# Designing a nanobody against a CoA-binding domain protein

The target is a CoA-binding domain-containing protein from Bacteroidota: MSDKKKTVVLGASPNPDRYSFLAVNKLTAHGHPVVAIGKKAAQIGNIPISTDHPSQEDVDTVTLYMNPGNQKEYYDYIMNLHPKRIIFNPGTENDELAKMAGEKGIDTLEACTLVLLSTGQY

The starting nanobody, numbered sequentially along its chain: QVQLVESGGGLVQAGGSLRLSCAASGRLDSLYLMGWFRQAQGKEREFVATIFLIDGFTYYTNSVKGRFTISRDDATNTVYLQMNSLKPEDTAIYYCAAFNLASSGDELSSSRADYWGQGTQVTVSS

Predicted starting complex, target first:
Amino acid sequence: MSDKKKTVVLGASPNPDRYSFLAVNKLTAHGHPVVAIGKKAAQIGNIPISTDHPSQEDVDTVTLYMNPGNQKEYYDYIMNLHPKRIIFNPGTENDELAKMAGEKGIDTLEACTLVLLSTGQY
Amino acid sequence: QVQLVESGGGLVQAGGSLRLSCAASGRLDSLYLMGWFRQAQGKEREFVATIFLIDGFTYYTNSVKGRFTISRDDATNTVYLQMNSLKPEDTAIYYCAAFNLASSGDELSSSRADYWGQGTQVTVSS
């Protein structure tokens, strides 16, 4: 796992004009393992979008593409994943979740995932 | 402050080629991506191809992979869509758009183009 960061994308969409769609594709193109979770079962290339909360091991990053209200149902799931970090993309910032993450030693970052990938800062 | 102007549309027989151009009247910074969308009569506008200005990464909708190529010329602020092996189902108005990567990342929000062109008609006859 030297340079690969297994990433759970919460709020994935099959709509190609959505940032979460572009993020799944760019993460995959950069060689990161991706688990995509969203409201509708679908495909983004070879990556299925799941509507359930599948158990995952060795998650490096959870990246959020949903507003704070919609994040609430995922709090327990995110904490059970034990990621190294959570990325709050613009418009998804959530002080409550960030505080919960901090209490469990999970790093948090307010940043655009696409910008981090494009600049080599992911 | 930035205007996008498409050109290169027209009538072409199936199997033929066209190259669309999208000229920007001002410079877009590296935090933008540019893309092509199309709208066939009676249908919603759909994504075709995109290019990230920061690193040149490209992405294509499945129906055009292998046939269309998006590219850019930074010196002229121009993005191109080379369309080969055209099919009647490619008939549409083609729009150029520019999106700021720092816009909302909420899955429920559509990407919102900061700039759209006026469109150029592509008609592919059988």

All structures here are computed, and every effect on binding is a judgment of a modelled interface, not a measurement.

## 1. What does threonine do at binder position 54?

The CDR2 mutation p.Ile54Thr is predicted to destabilize the complex severely. Ile54 rests against the target's helical Ser118 and Thr119, while the mutant has no reliable placement. Threonine keeps the branched shape but is smaller and more polar, so nonpolar bulk probably matters here.

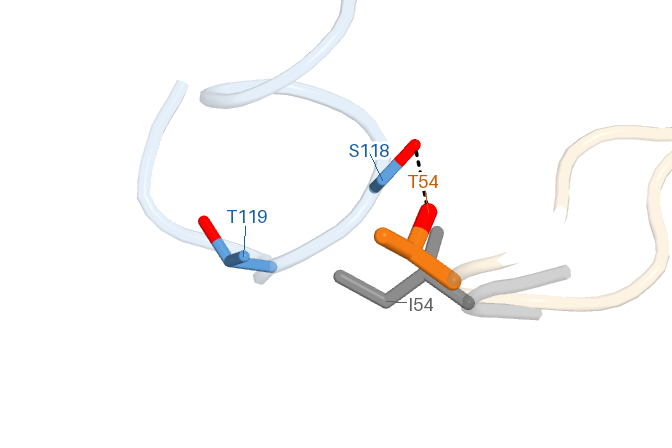
Binder p.Ile54Thr beside target Ser118 and Thr119, with the old side chain gray, the new one orange and target residues blue. Only one of the repeated predictions is pictured each time, with dashes for its possible hydrogen bonds; only those that persist from model to model count as bonds in the text.

## 2. Can isoleucine replace Asp55?

Next door, p.Asp55Ile is predicted to diminish binding. Asp55 forms a salt bridge with target Lys26 and touches Ser118. Isoleucine cannot pair with a charge, which may be why the binding mode becomes uncertain.

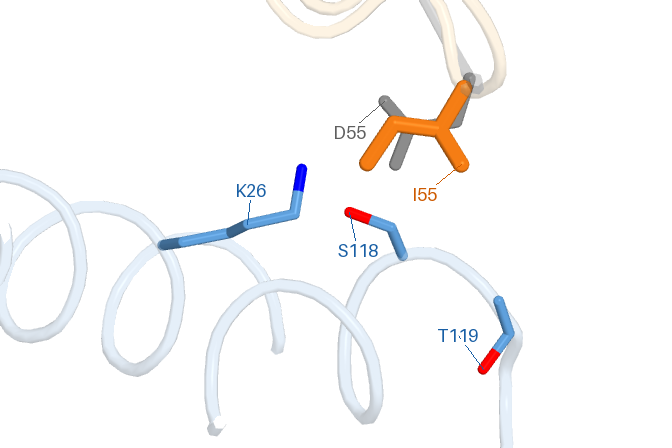
p.Asp55Ile overlaid on the earlier pose, near target Lys26, Ser118 and Thr119.

## 3. How does serine fare at position 100?

For p.Asn100Ser, in CDR3, the predicted effect is strongly negative. Asn100 makes a backbone hydrogen bond to target Tyr19, and the mutant cannot be placed with confidence. Serine has the same backbone, so that contact does not explain the result.

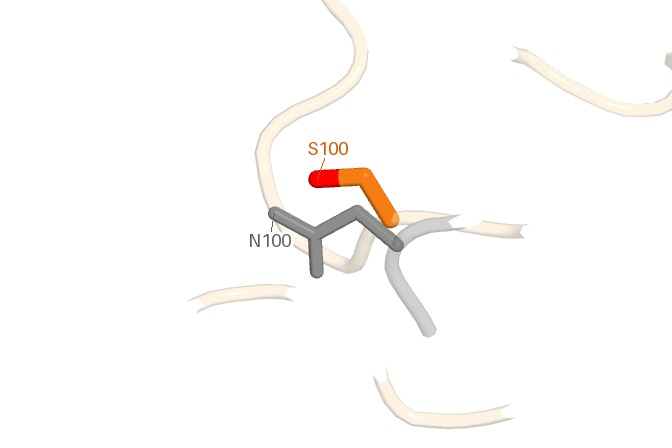
p.Asn100Ser, with no target residue near enough to draw.

## 4. What if Tyr59 becomes lysine?

The CDR2 change p.Tyr59Lys is predicted to diminish binding sharply. Tyr59 lies against Phe21 and Asn25 on a target helix, whereas the mutant finds no dependable pose. A flexible, charged chain is probably a poor substitute for the ring's flat surface.

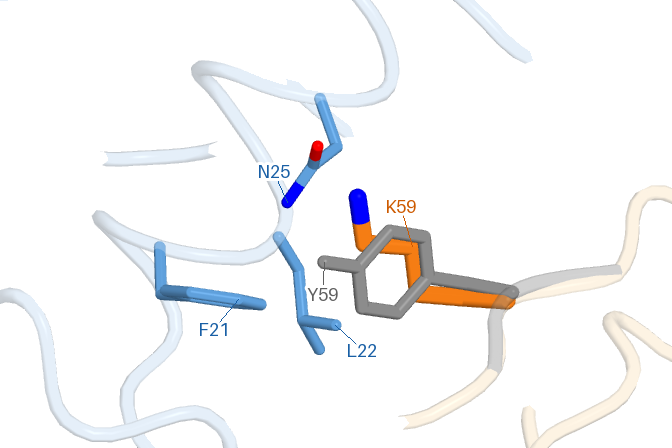
p.Tyr59Lys overlaid on the earlier pose, near target Phe21, Leu22 and Asn25.

## 5. How does aspartate fare at position 104?

In CDR3, p.Ser104Asp is predicted to destabilize the complex. Ser104 only grazes target Tyr19, Pro90 and Gly91, yet replacing it leaves the pose in doubt. Bringing a charge beside these uncharged residues may cost water contacts without supplying a partner.

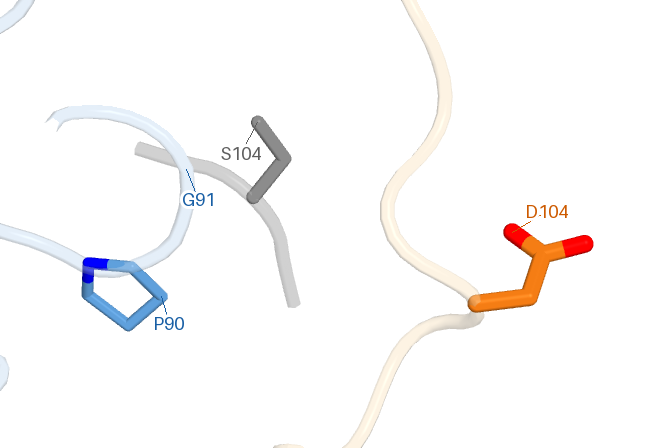
p.Ser104Asp overlaid on the earlier pose, near target Pro90 and Gly91.

## 6. Can lysine stand in for Leu101?

The predicted effect of p.Leu101Lys is negative. This CDR3 leucine nestles against target Leu114 and Val115, and with lysine no convincing arrangement emerges. That hydrophobic patch likely disfavors a charged group.

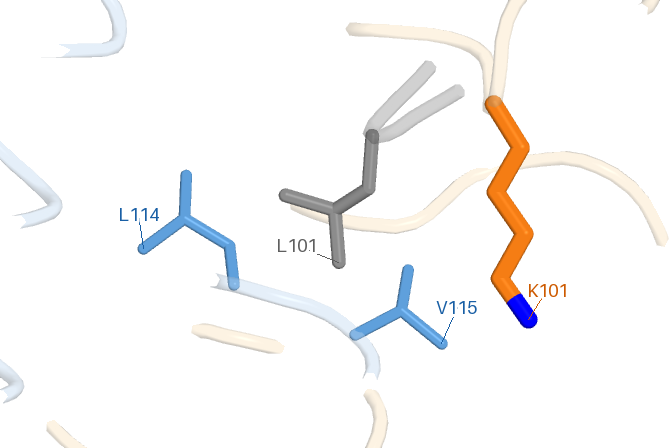
p.Leu101Lys overlaid on the earlier pose, near target Leu114 and Val115.

## 7. What happens with glycine at position 106?

The CDR3 mutation p.Asp106Gly is predicted to boost binding, and it enters the working design. Asp106 touches target Met66 and Asn67; Gly106 instead forms a main-chain hydrogen bond with the backbone of target Tyr19. Binder Leu101 and Ser104 also gain contact with Tyr19, and binder Leu108 with target Asp17. Glycine's flexibility plausibly lets the loop settle differently.

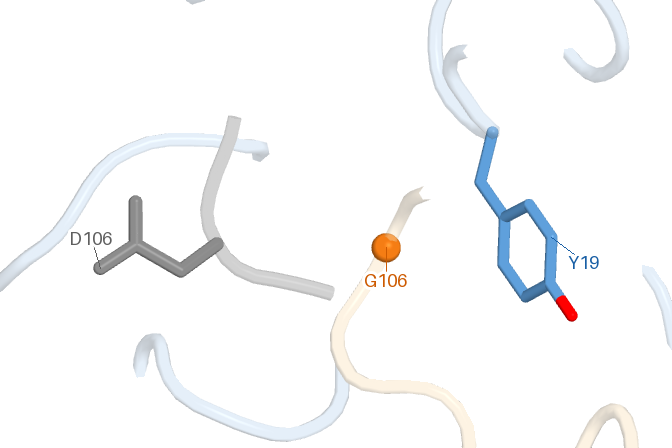
p.Asp106Gly near target Tyr19, with the old binder overlaid on the new pose.

## 8. What does Ser100 do alongside Gly106?

In this new background, p.Asn100Ser is again predicted to destabilize the complex greatly. Asn100 now only brushes target Tyr19, but the mutant still lacks a trustworthy pose. Asparagine may help shape CDR3, though the target contacts cannot show this.

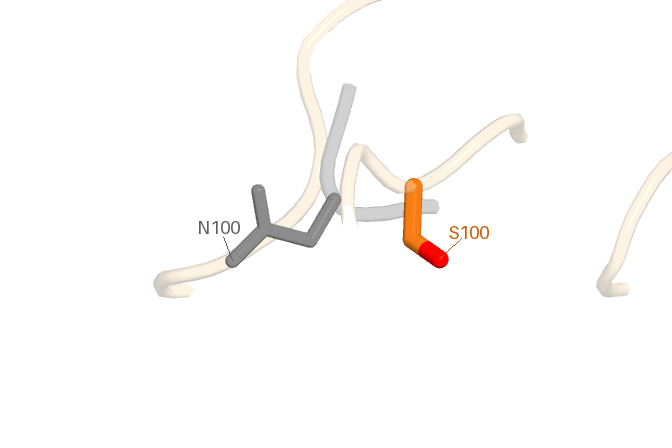
p.Asn100Ser in the Gly106 background, with no target residue within drawing range.

## 9. What about threonine at position 104?

With p.Ser104Thr, predicted binding is essentially unchanged, and the working design keeps serine. Ser104 by now leans on target Tyr19 and hydrogen-bonds to it, while Thr104 merely skims Pro90. Together with the aspartate mutant, this suggests that being small and uncharged counts for more than that particular bond.

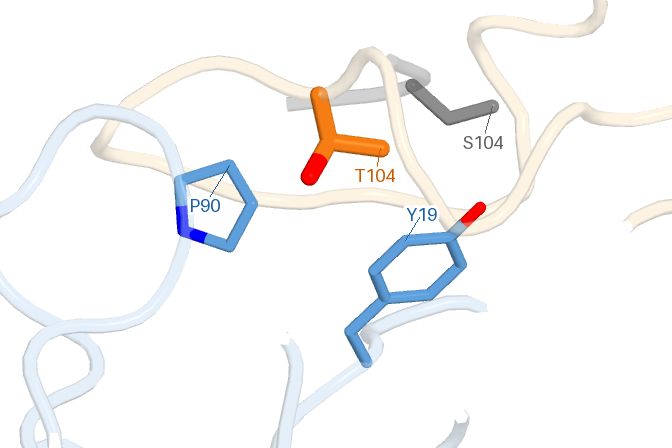
p.Ser104Thr near target Tyr19 and Pro90.

## 10. How does proline affect position 107?

The CDR3 substitution p.Glu107Pro is predicted to diminish binding. Glu107 lies along target Arg18 and forms a salt bridge with it; proline holds no lasting contact. Binder Gly106 also loses its backbone bond to target Tyr19, although framework Phe37 gains contact with target Asp17. Proline's rigid ring may distort the loop.

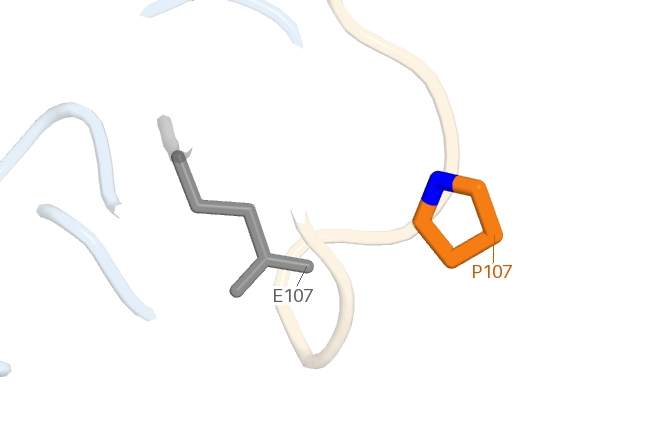
p.Glu107Pro with the old binder overlaid on the new pose, and no target residue close enough to draw.

## 11. What does phenylalanine do at position 33?

In CDR1, p.Leu33Phe has a strongly negative predicted effect. Leu33 makes only glancing contact with target Leu22, and the mutant has no well-defined pose. The larger ring might crowd the interface or neighboring binder loops, but so faint a contact leaves the cause open.

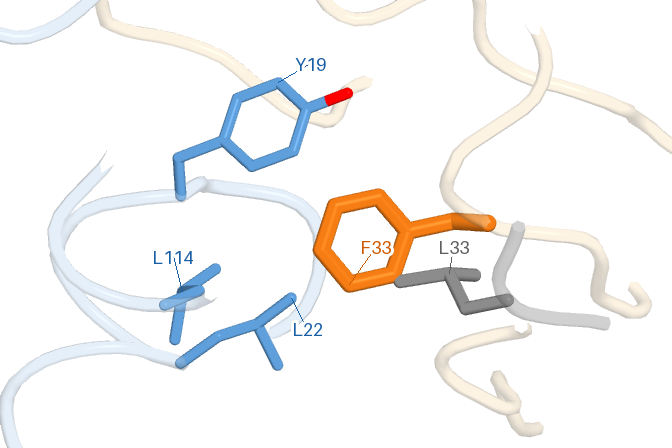
p.Leu33Phe near target Tyr19, Leu22 and Leu114.

## 12. Can glutamine take over from Phe57?

A large loss of binding is predicted for p.Phe57Gln. In CDR2, Phe57 covers target Lys26 and Ala29, while the glutamine mutant cannot be positioned reliably. Lysine's hydrocarbon stem and alanine's methyl group probably suit an aromatic face better than a polar amide.

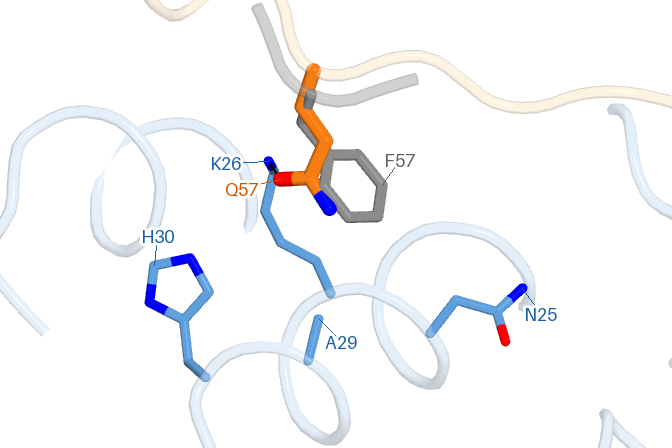
p.Phe57Gln near target Asn25, Lys26, Ala29 and His30.

## 13. What if Leu108 becomes lysine?

The CDR3 mutation p.Leu108Lys is predicted to destabilize the complex badly. Leu108 sits against target Asp17, Tyr19 and Leu22 and shares a backbone hydrogen bond with Asp17. The mutant's placement is uncertain. Despite the nearby acid, this spot seems to call for a nonpolar side chain.

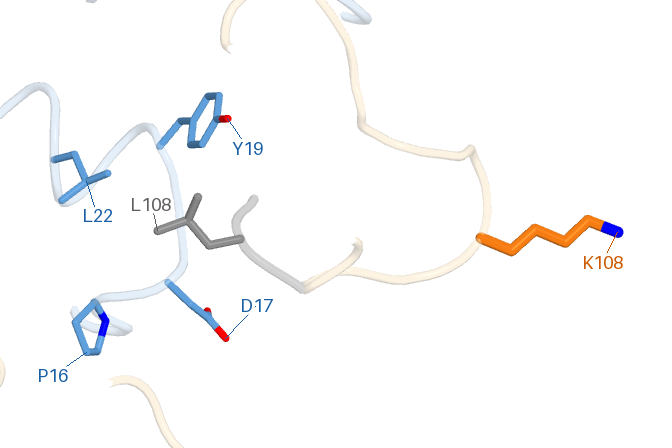
p.Leu108Lys overlaid on the earlier pose, near target Pro16, Asp17, Tyr19 and Leu22.

## 14. How does isoleucine compare with Phe52?

The predicted effect of p.Phe52Ile is positive, so this CDR2 mutation joins Gly106 in the working design. Phe52 contacts target Lys26 and Leu114; in this model, Ile52 keeps only Lys26. Binder Ile54 gains target Val115, while binder Leu108 loses target Leu22. A smaller hydrophobic residue may let CDR2 seat better, although the contact changes are mixed.

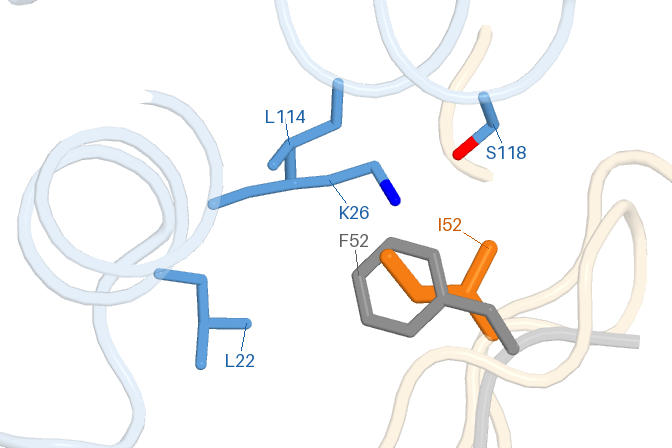
p.Phe52Ile near target Leu22, Lys26, Leu114 and Ser118.

## 15. And threonine at position 52?

The follow-up p.Ile52Thr is predicted to diminish binding greatly. Ile52 rests on target Lys26, but threonine yields no credible pose. Since phenylalanine and isoleucine both support a modelled interface, threonine is probably too small or too polar.

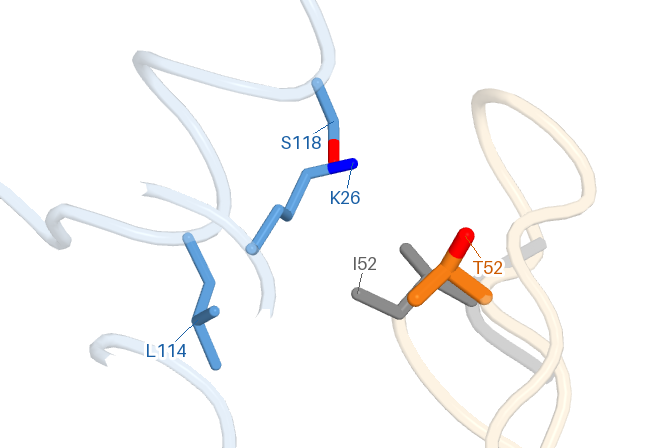
p.Ile52Thr overlaid on the earlier pose, near target Lys26, Leu114 and Ser118.

## 16. What does histidine do at position 109?

The predicted effect of p.Ser109His, in CDR3, is about neutral, and serine stays. Both residues make only marginal contact with target Asp17, suggesting a peripheral position with room to spare.

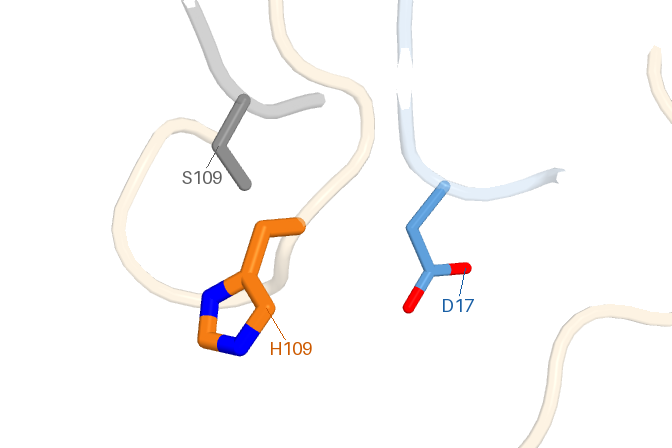
p.Ser109His near target Asp17, with the old binder overlaid on the new pose.

## 17. What does a charge reversal do at position 107?

The swap p.Glu107Lys is predicted to stabilize the complex substantially and is carried forward. In the current working design, Glu107 no longer has a persistent target contact. Lys107 lies along target Asp17 and Arg18, and binder Leu101 gains target Cys112.

Lysine's long chain may provide packing that proline cannot. Its charge could also suit Asp17, though no salt bridge is modelled. The earlier pairing with Arg18 appears dispensable.

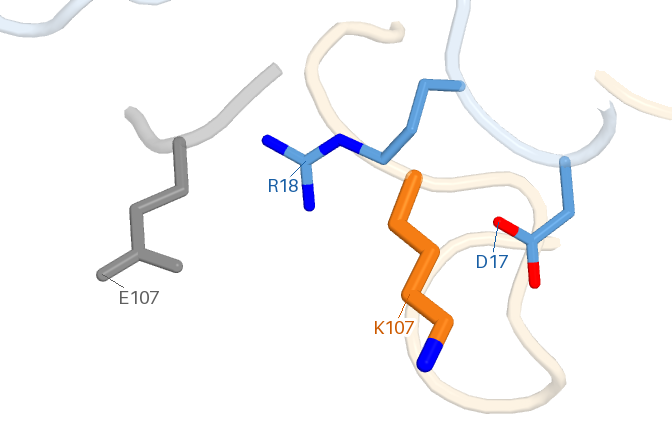
p.Glu107Lys near target Asp17 and Arg18, with the old binder overlaid on the new pose.

## 18. What if Ala102 becomes phenylalanine?

In CDR3, p.Ala102Phe is predicted to diminish binding steeply. Ala102 just grazes target Pro90. Phe102 reaches target Cys112 and Val115, but binder Leu101 loses its contact with Cys112. The ring seems to compete with its neighbor for the same surface, so new contacts need not mean a better fit.

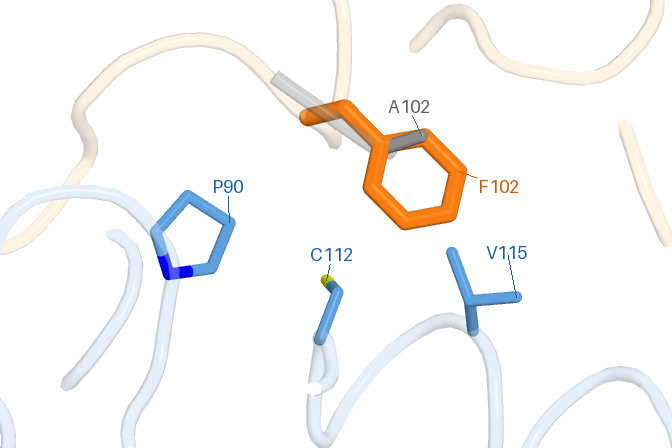
p.Ala102Phe near target Pro90, Cys112 and Val115.

## What does this target want from a binder?

The best design combines p.Phe52Ile, p.Asp106Gly and p.Glu107Lys. It has a confidently modelled interface and is predicted to bind far better than the starting nanobody.

Its sequence is: QVQLVESGGGLVQAGGSLRLSCAASGRLDSLYLMGWFRQAQGKEREFVATIILIDGFTYYTNSVKGRFTISRDDATNTVYLQMNSLKPEDTAIYYCAAFNLASSGGKLSSSRADYWGQGTQVTVSS

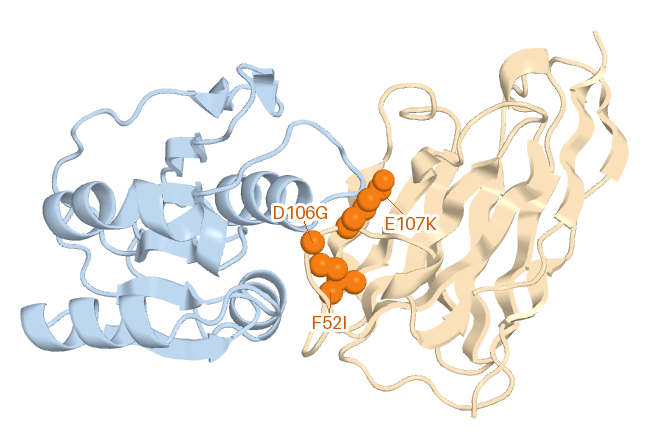
The final complex, with the target pale blue, the binder pale orange and the changed side chains as orange spheres.

On the target's helices, the predictions favor mostly hydrophobic cover. Binder Ile52 meets Lys26 and, in the final model, Leu114 as well. Ile54 covers Val115, Ser118 and Thr119, and Leu101 touches Tyr19, Cys112 and Val115. Aromatic residues are favored at binder positions 57, over Lys26 and Ala29, and 59, over Phe21, Leu22 and Asn25. Binder Asp55 adds a salt bridge to Lys26 and a hydrogen bond to Ser118.

Along target Asp17 to Tyr19, the predictions favor glycine at binder position 106, lysine at 107 and leucine at 108, with Gly106 and Leu108 bonding backbone to backbone with the target. They also favor keeping Asn100 and a small, uncharged residue at 104. Binder Leu31 and Phe47 contact target Val115 and Pro16, respectively, but are untested.

The predictions argue against polar or charged replacements at binder positions 52, 54, 57, 59, 101 and 108, removing the acid at 55, proline at 107, and bulky rings at 33 or 102.